# Editing a nanobody against a DUF1330 protein

The nanobody in this study covered a largely helical surface on a DUF1330 domain-containing protein from Cytophagales, where nonpolar side chains lay among lysines and arginines. All structures and binding outcomes here were computed, and none was measured.

Target: MPPTQVYYTLLVYIREGQESIYQDYENKVLPLLPKYKGKLELRLKNSITSPNHPDEIHVVSFPTIADFEAYRNDPKRLSLARLFEASVAKAVLIQGIKVDSESSG

Starting nanobody: QVQLQESGGGVVGPGGSLRLACAFSGRTARKSVIAWFRQTPGEERDFVAAISSDGGITSYGDFVEGRFTITRDNAKNTVNLQMNFLKPEDTADYYCAAFRRVSDDKLDDYWGQGTQVTVSS

Co-folded model of the target and the binder:
Amino acid sequence: MPPTQVYYTLLVYIREGQESIYQDYENKVLPLLPKYKGKLELRLKNSITSPNHPDEIHVVSFPTIADFEAYRNDPKRLSLARLFEASVAKAVLIQGIKVDSESSG
Amino acid sequence: QVQLQESGGGVVGPGGSLRLACAFSGRTARKSVIAWFRQTPGEERDFVAAISSDGGITSYGDFVEGRFTITRDNAKNTVNLQMNFLKPEDTADYYCAAFRRVSDDKLDDYWGQGTQVTVSS
């Protein structure tokens, strides 16, 4: 059974002046990923400031949707949600699967 | 509505123990994550510990280093924080809070009034 991992892409728009709070939140929450078999596949910071573009882009993967939901409801993560709310103006979450762009043969 | 009442704070010497209690009420609180935070004057609140609504999952702040234990008794509507081997840097106001996800993008939180813990050197 090849693992069909679920991928989540988060587009983060940080509130003006709130970068340090956002980083504090992520420093506390991202380390929780392995507890739920999650993996941070990619974390990008936008190198060009634009109000129409996200400030950070995260790609995370989990073996199942249930694992992702458990991560979202982790008691530490939930108790820190106000840091996210104070620092993030908008977030877009996209669920997907990885598409193999290279054929084996 | 959710009501939270902390108790058990006080003054203790270094290496001592205290047991904080958070009495909660309301159906929403029984379905909520309960957490403890602490705050010293002039600083932001710092995460101490959290426990899931059914008590099955716990999390602790790094500074806890195994010294504190959070437990939950839904029959008595209480969450307890057993604090052992207390250090002067544990001196703070300790707050109980409840957190409940209402929808995919909405979370409610409720806070108690706090209880003071002082570890005198």

Numbering is sequential along each chain, without an antibody scheme. Every edit was made in the nanobody, on the best design so far, and each candidate was compared with that design.

## 1. Position 52

Isoleucine in place of Ser52, in the CDR2 loop, ranked far worse. The serine had only grazed target Pro75, and the candidate had no reliable pose. A branched, nonpolar group may have suited this spot poorly.

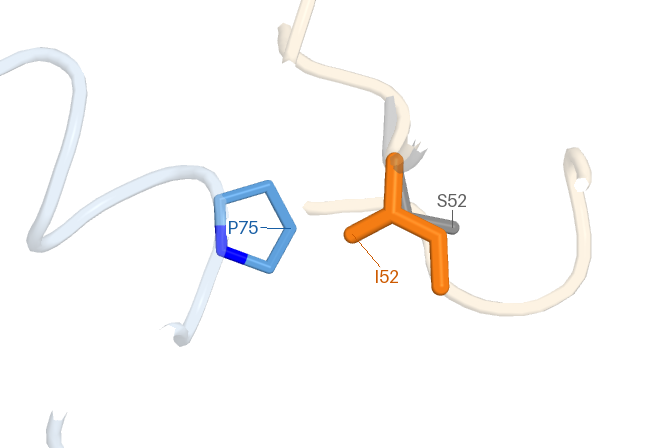
Isoleucine (orange) in place of Ser52 (gray), laid onto the earlier pose, with target Pro75 (blue). In every panel, a dashed line is a polar contact in that particular model; only those that persist from model to model count as bonds in the text.

## 2. Position 107

Glycine in place of Leu107, in CDR3, was predicted to be strongly deleterious. The leucine had rested against target Leu78 and Ala81. No dependable pose emerged, plausibly because glycine removed that hydrophobic contact and loosened the loop.

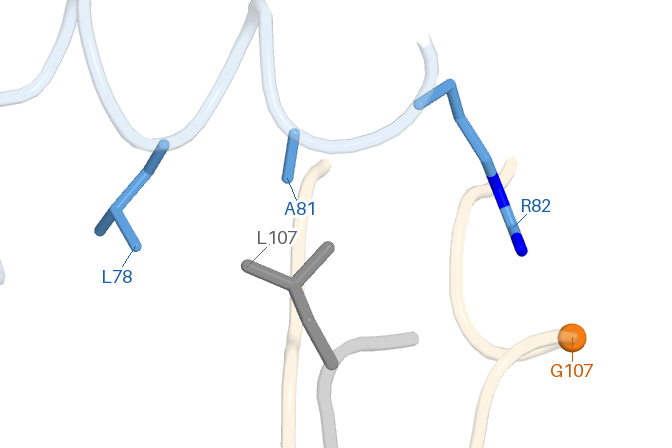
Glycine at 107, overlaid on the earlier pose, with target Leu78, Ala81 and Arg82.

## 3. Position 99

The calculation heavily disfavored proline in place of CDR3's Phe99. The ring had lain against target Ser79, whereas the candidate could not be placed with confidence. Proline restricts the backbone and may have distorted the loop's base.

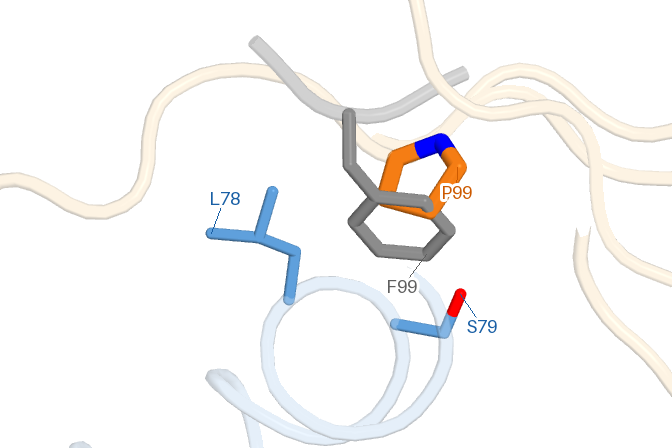
Proline at 99, with target Leu78 and Ser79.

## 4. Position 50

Leucine in place of Ala50, in CDR2, ranked worse. The alanine's methyl group had met target Pro75, probably leaving little room for more, and the candidate's pose was uncertain.

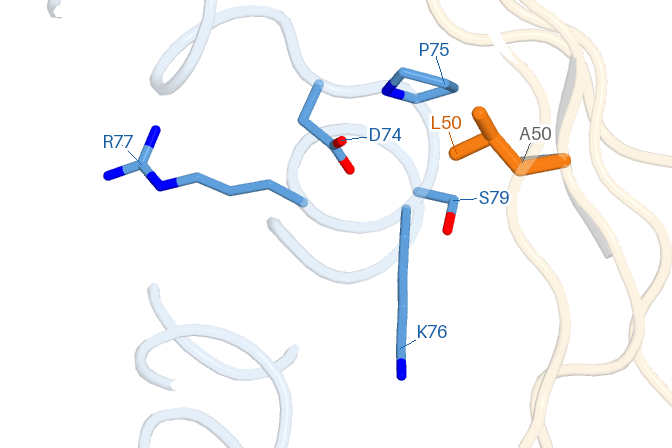
Leucine at 50, superimposed on the earlier pose, near target Pro75, Lys76 and Ser79.

## 5. Position 101

Serine in place of CDR3's Arg101 was predicted to be neutral and was not kept. The arginine had hydrogen-bonded to target Asn73 and the Arg72 backbone, but sat near the positive charges of Arg72 and Arg77. Serine made no lasting contact, so lost bonds and relieved repulsion may have cancelled.

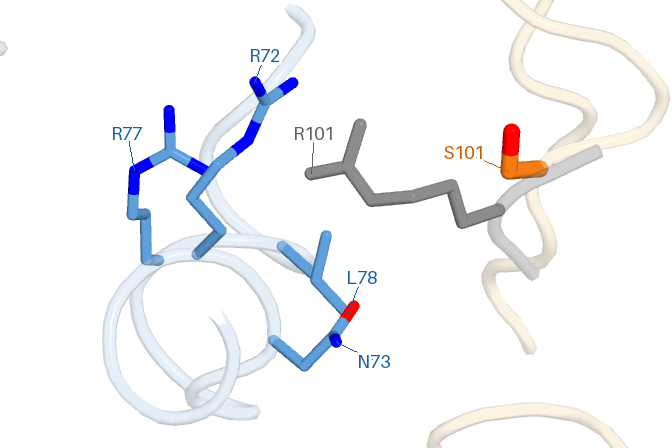
Serine at 101, with target Arg72, Asn73 and Arg77.

## 6. Position 99

Leucine in place of Phe99 was disfavored. It touched target Leu78 as well as Ser79, and nanobody Arg101 settled against Arg72, but framework Phe37 lost target Leu80. The added contacts did not amount to a better predicted fit.

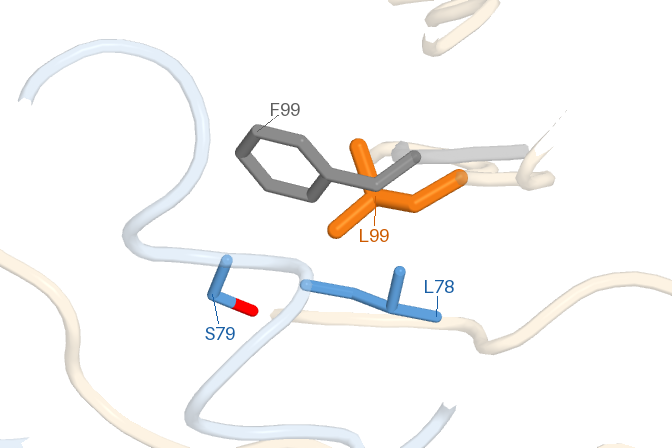
Leucine at 99, with target Leu78 and Ser79.

## 7. Positions 51, 58 and 109

Leucine in place of Ile51, isoleucine in place of Thr58 and histidine in place of Asp109 together ranked worse. In CDR3, a salt bridge to target Arg82 gave way to a hydrogen bond to Glu85. In CDR2, positions 58 and 59 lost their hydrogen bonds to target Lys35, while 51 still skimmed Pro75. These polar losses may have mattered, but no edit was isolated.

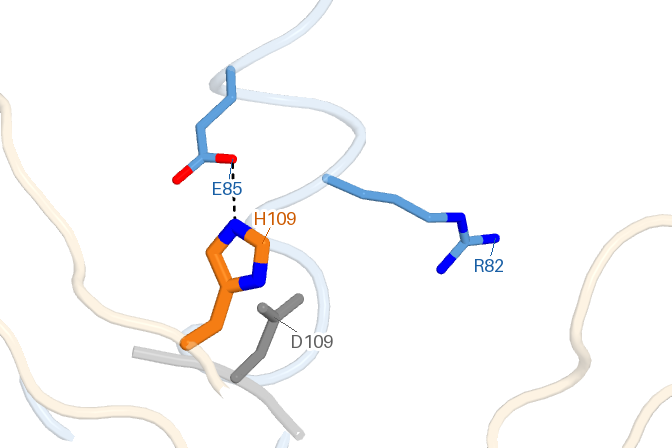
Histidine at 109, with target Arg82 and Glu85.

## 8. Position 107

Isoleucine in place of Leu107 was predicted to be beneficial and was carried forward. It covered the same target residues, Leu78 and Ala81, while nanobody Phe37 lost Leu80. The contacts did not explain the gain, though earlier branching of the side chain may have improved the fit.

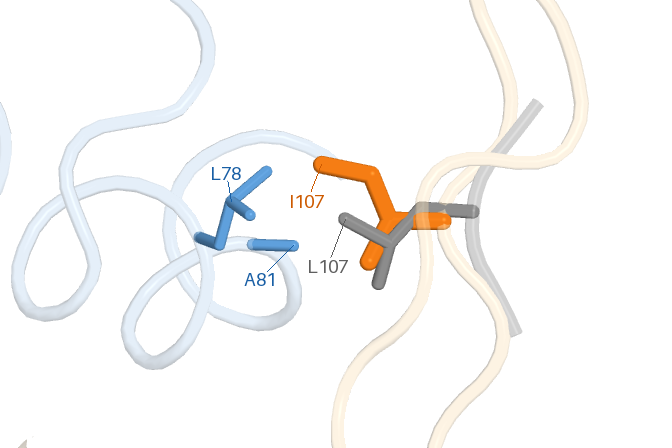
Isoleucine at 107, with target Leu78 and Ala81.

## 9. Position 59

Threonine in place of CDR2's Ser59 ranked worse. Both residues hydrogen-bonded to target Lys35 and leaned on Lys76. With the contacts unchanged, crowding by the extra methyl group was only a possible explanation.

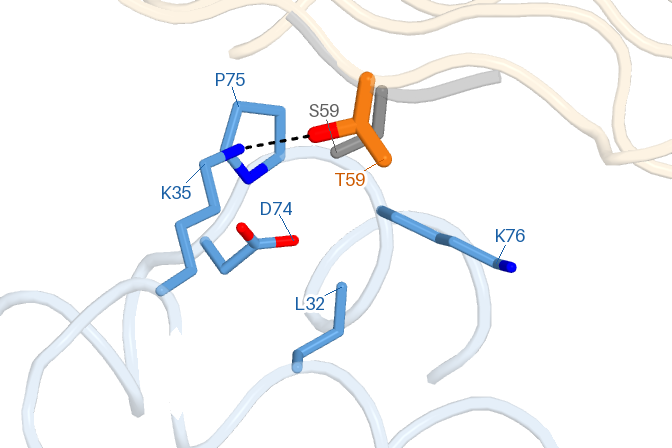
Threonine at 59, with target Lys35, Pro75 and Lys76.

## 10. Positions 51, 52 and 107

Serine in place of Ile51, histidine in place of Ser52 and tryptophan in place of Ile107 were jointly disfavored. Ser51 had no stable contact, His52 brushed target Asn73 and Pro75, and Trp107 lay against Asn73 and Leu78, leaving Ala81. The nanobody shifted, exchanging Val33 and Ile57 for Phe37 and Phe47 against target Pro75. Added bulk may have moved it, though the edits could not be separated.

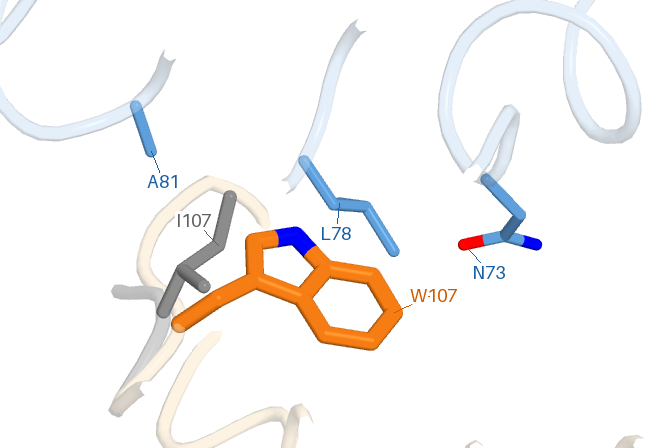
Tryptophan at 107, with target Asn73, Leu78 and Ala81.

## 11. Position 106

Threonine in place of Lys106 ranked about the same and was set aside. Neither side chain engaged the target consistently, which probably made this CDR3 position tolerant.

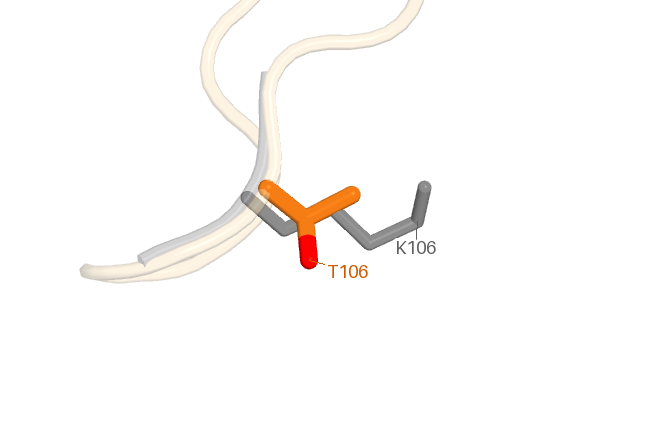
Threonine at 106, with no target residue near enough to draw.

## 12. Position 99

Serine in place of Phe99 was predicted to be deleterious. The ring had by now covered target Leu78 and Ser79; serine touched Leu78 and hydrogen-bonded to its backbone. Elsewhere, nanobody Ser59 lost its bond to Lys35 and Asp109 its salt bridge to Arg82. A small polar group may have been poor cover for the leucine.

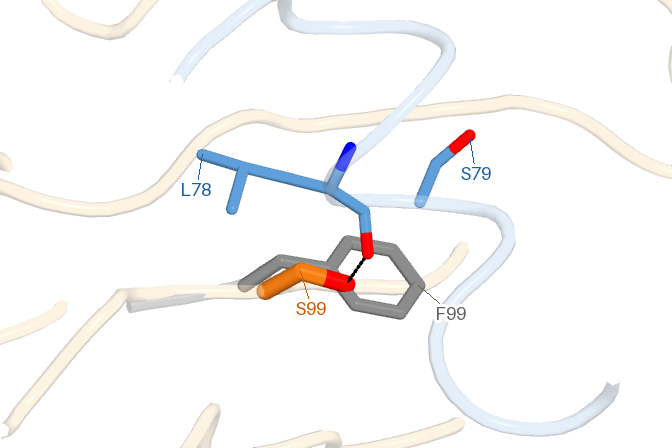
Serine at 99, with target Leu78 and Ser79.

## 13. Positions 52, 99 and 105

Asparagine in place of Ser52, valine in place of Phe99 and asparagine in place of Asp105 ranked better together, and all were kept. Asn52 still just reached target Pro75, Val99 retained Leu78 and Ser79, and Asn105 met Phe84, where the CDR3 aspartate had made no lasting contact. Nanobody Ile107 moved from Leu78 to Arg82 and gained a backbone hydrogen bond to Glu85, while Ser59 bonded to Asp74. CDR3 may have seated better along the helix, but no single edit could be credited.

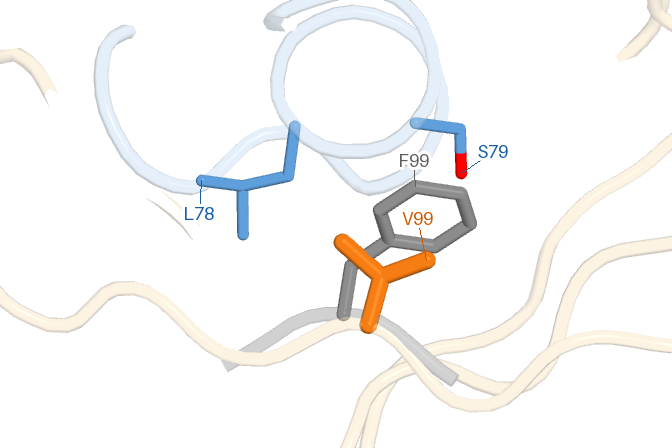
Valine at 99, with target Leu78 and Ser79.

## 14. Position 51

Phenylalanine in place of Ile51 was strongly disfavored. Both only grazed target Pro75. Nanobody Asn52 gained contacts with Asn73 and Pro75, while Glu44 approached the like charge of target Asp24. These changes hardly explained so large a drop; the ring may have disturbed the nanobody's own packing.

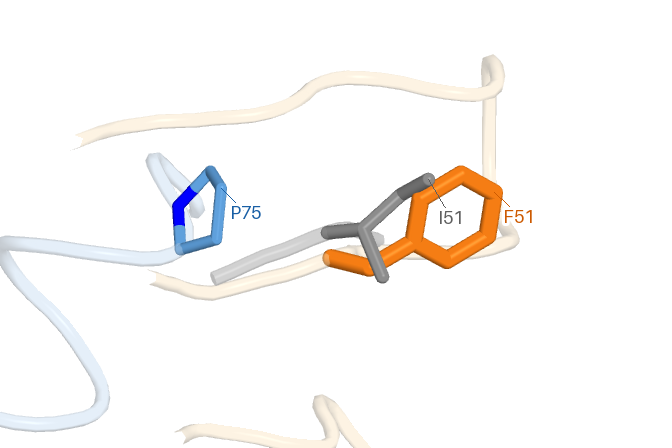
Phenylalanine at 51, with target Pro75.

## 15. Position 57

With leucine in place of CDR2's Ile57, the candidate ranked worse. It kept target Pro75 and added Tyr36, so the contacts offered no clear reason for the decline.

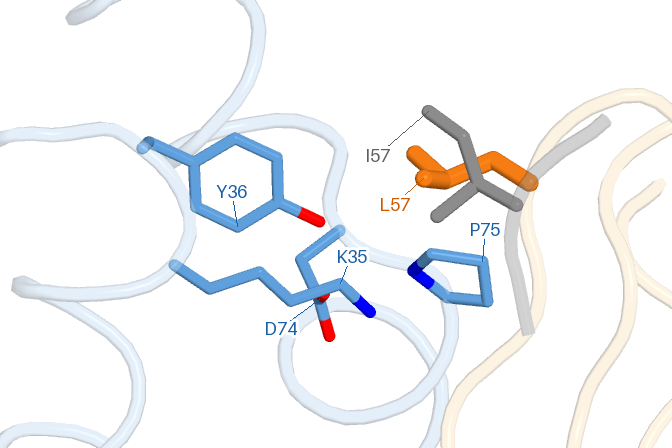
Leucine at 57, with target Tyr36 and Pro75.

## 16. Position 50

Proline in place of Ala50 was predicted to be highly deleterious. It still touched target Pro75, but nanobody Ile57 lost that residue, and Ser59 lost Asp74 and Lys76. Lacking a backbone NH, proline may have deformed the strand supporting CDR2.

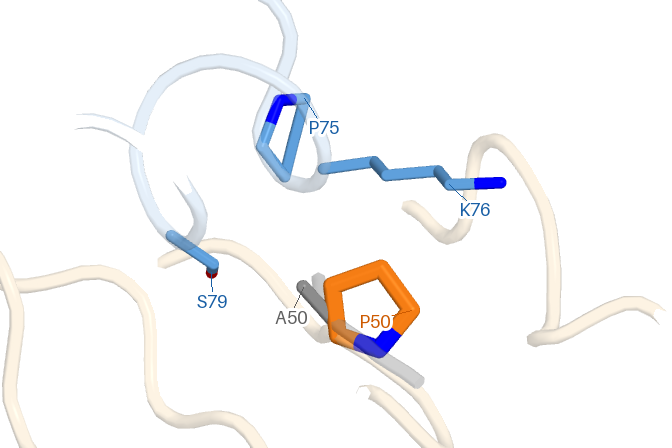
Proline at 50, with target Pro75, Lys76 and Ser79.

## 17. Position 59

The calculation favored glycine in place of Ser59, and the edit was kept. The hydrogen bonds to target Lys35 and Asp74 vanished, leaving slight contact with Pro75 and Lys76. However, nanobody Tyr60 gained a backbone hydrogen bond to Lys76, and Arg101 traded its bond to Arg72 for a salt bridge with Glu69. Taken with the threonine result, this suggested that room mattered more here than a hydroxyl.

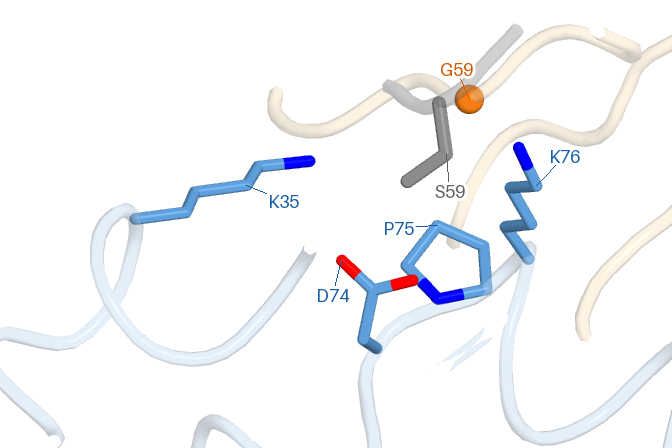
Glycine at 59, with target Lys35, Asp74, Pro75 and Lys76.

## The best design and what the target wants

Candidate 17 was the best overall, ranking far better than the start with a confidently modelled interface. It carried Asn52, Gly59, Val99, Asn105 and Ile107.

Final nanobody: QVQLQESGGGVVGPGGSLRLACAFSGRTARKSVIAWFRQTPGEERDFVAAINSDGGITGYGDFVEGRFTITRDNAKNTVNLQMNFLKPEDTADYYCAAVRRVSDNKIDDYWGQGTQVTVSS

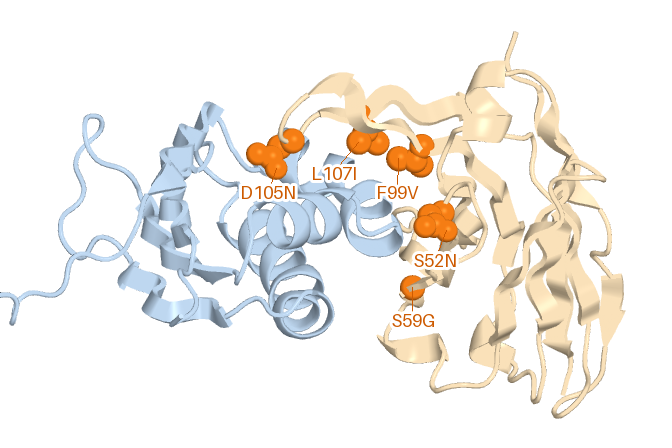
The final complex, with the target pale blue, the nanobody pale orange and the changed side chains as orange spheres.

The predictions favored a close fit around target Pro75, supplied by nanobody Val33, Ala50, Asn52 and Ile57. Alanine did better than leucine or proline at 50, isoleucine better than leucine at 57, and glycine best at 59. The target helix from Leu78 to Arg82 was covered by hydrophobic groups: framework Phe37 and Phe47, with Val99 and Ile107. Valine at 99, like the asparagines at 52 and 105, was supported only in combination.

In the final model, nanobody Asp62, Asp104 and Asp109 paired with target Lys76, Arg72 and Arg82, respectively, although their individual worth went untested. Positions 101 and 106 each tolerated a small polar residue when tried.

The predictions argued against proline, leucine or serine at 99, glycine at 107, phenylalanine at 51, isoleucine at 52 and threonine at 59. Overall, they favored compact side chains shaped to the surface over simply adding bulk or contacts.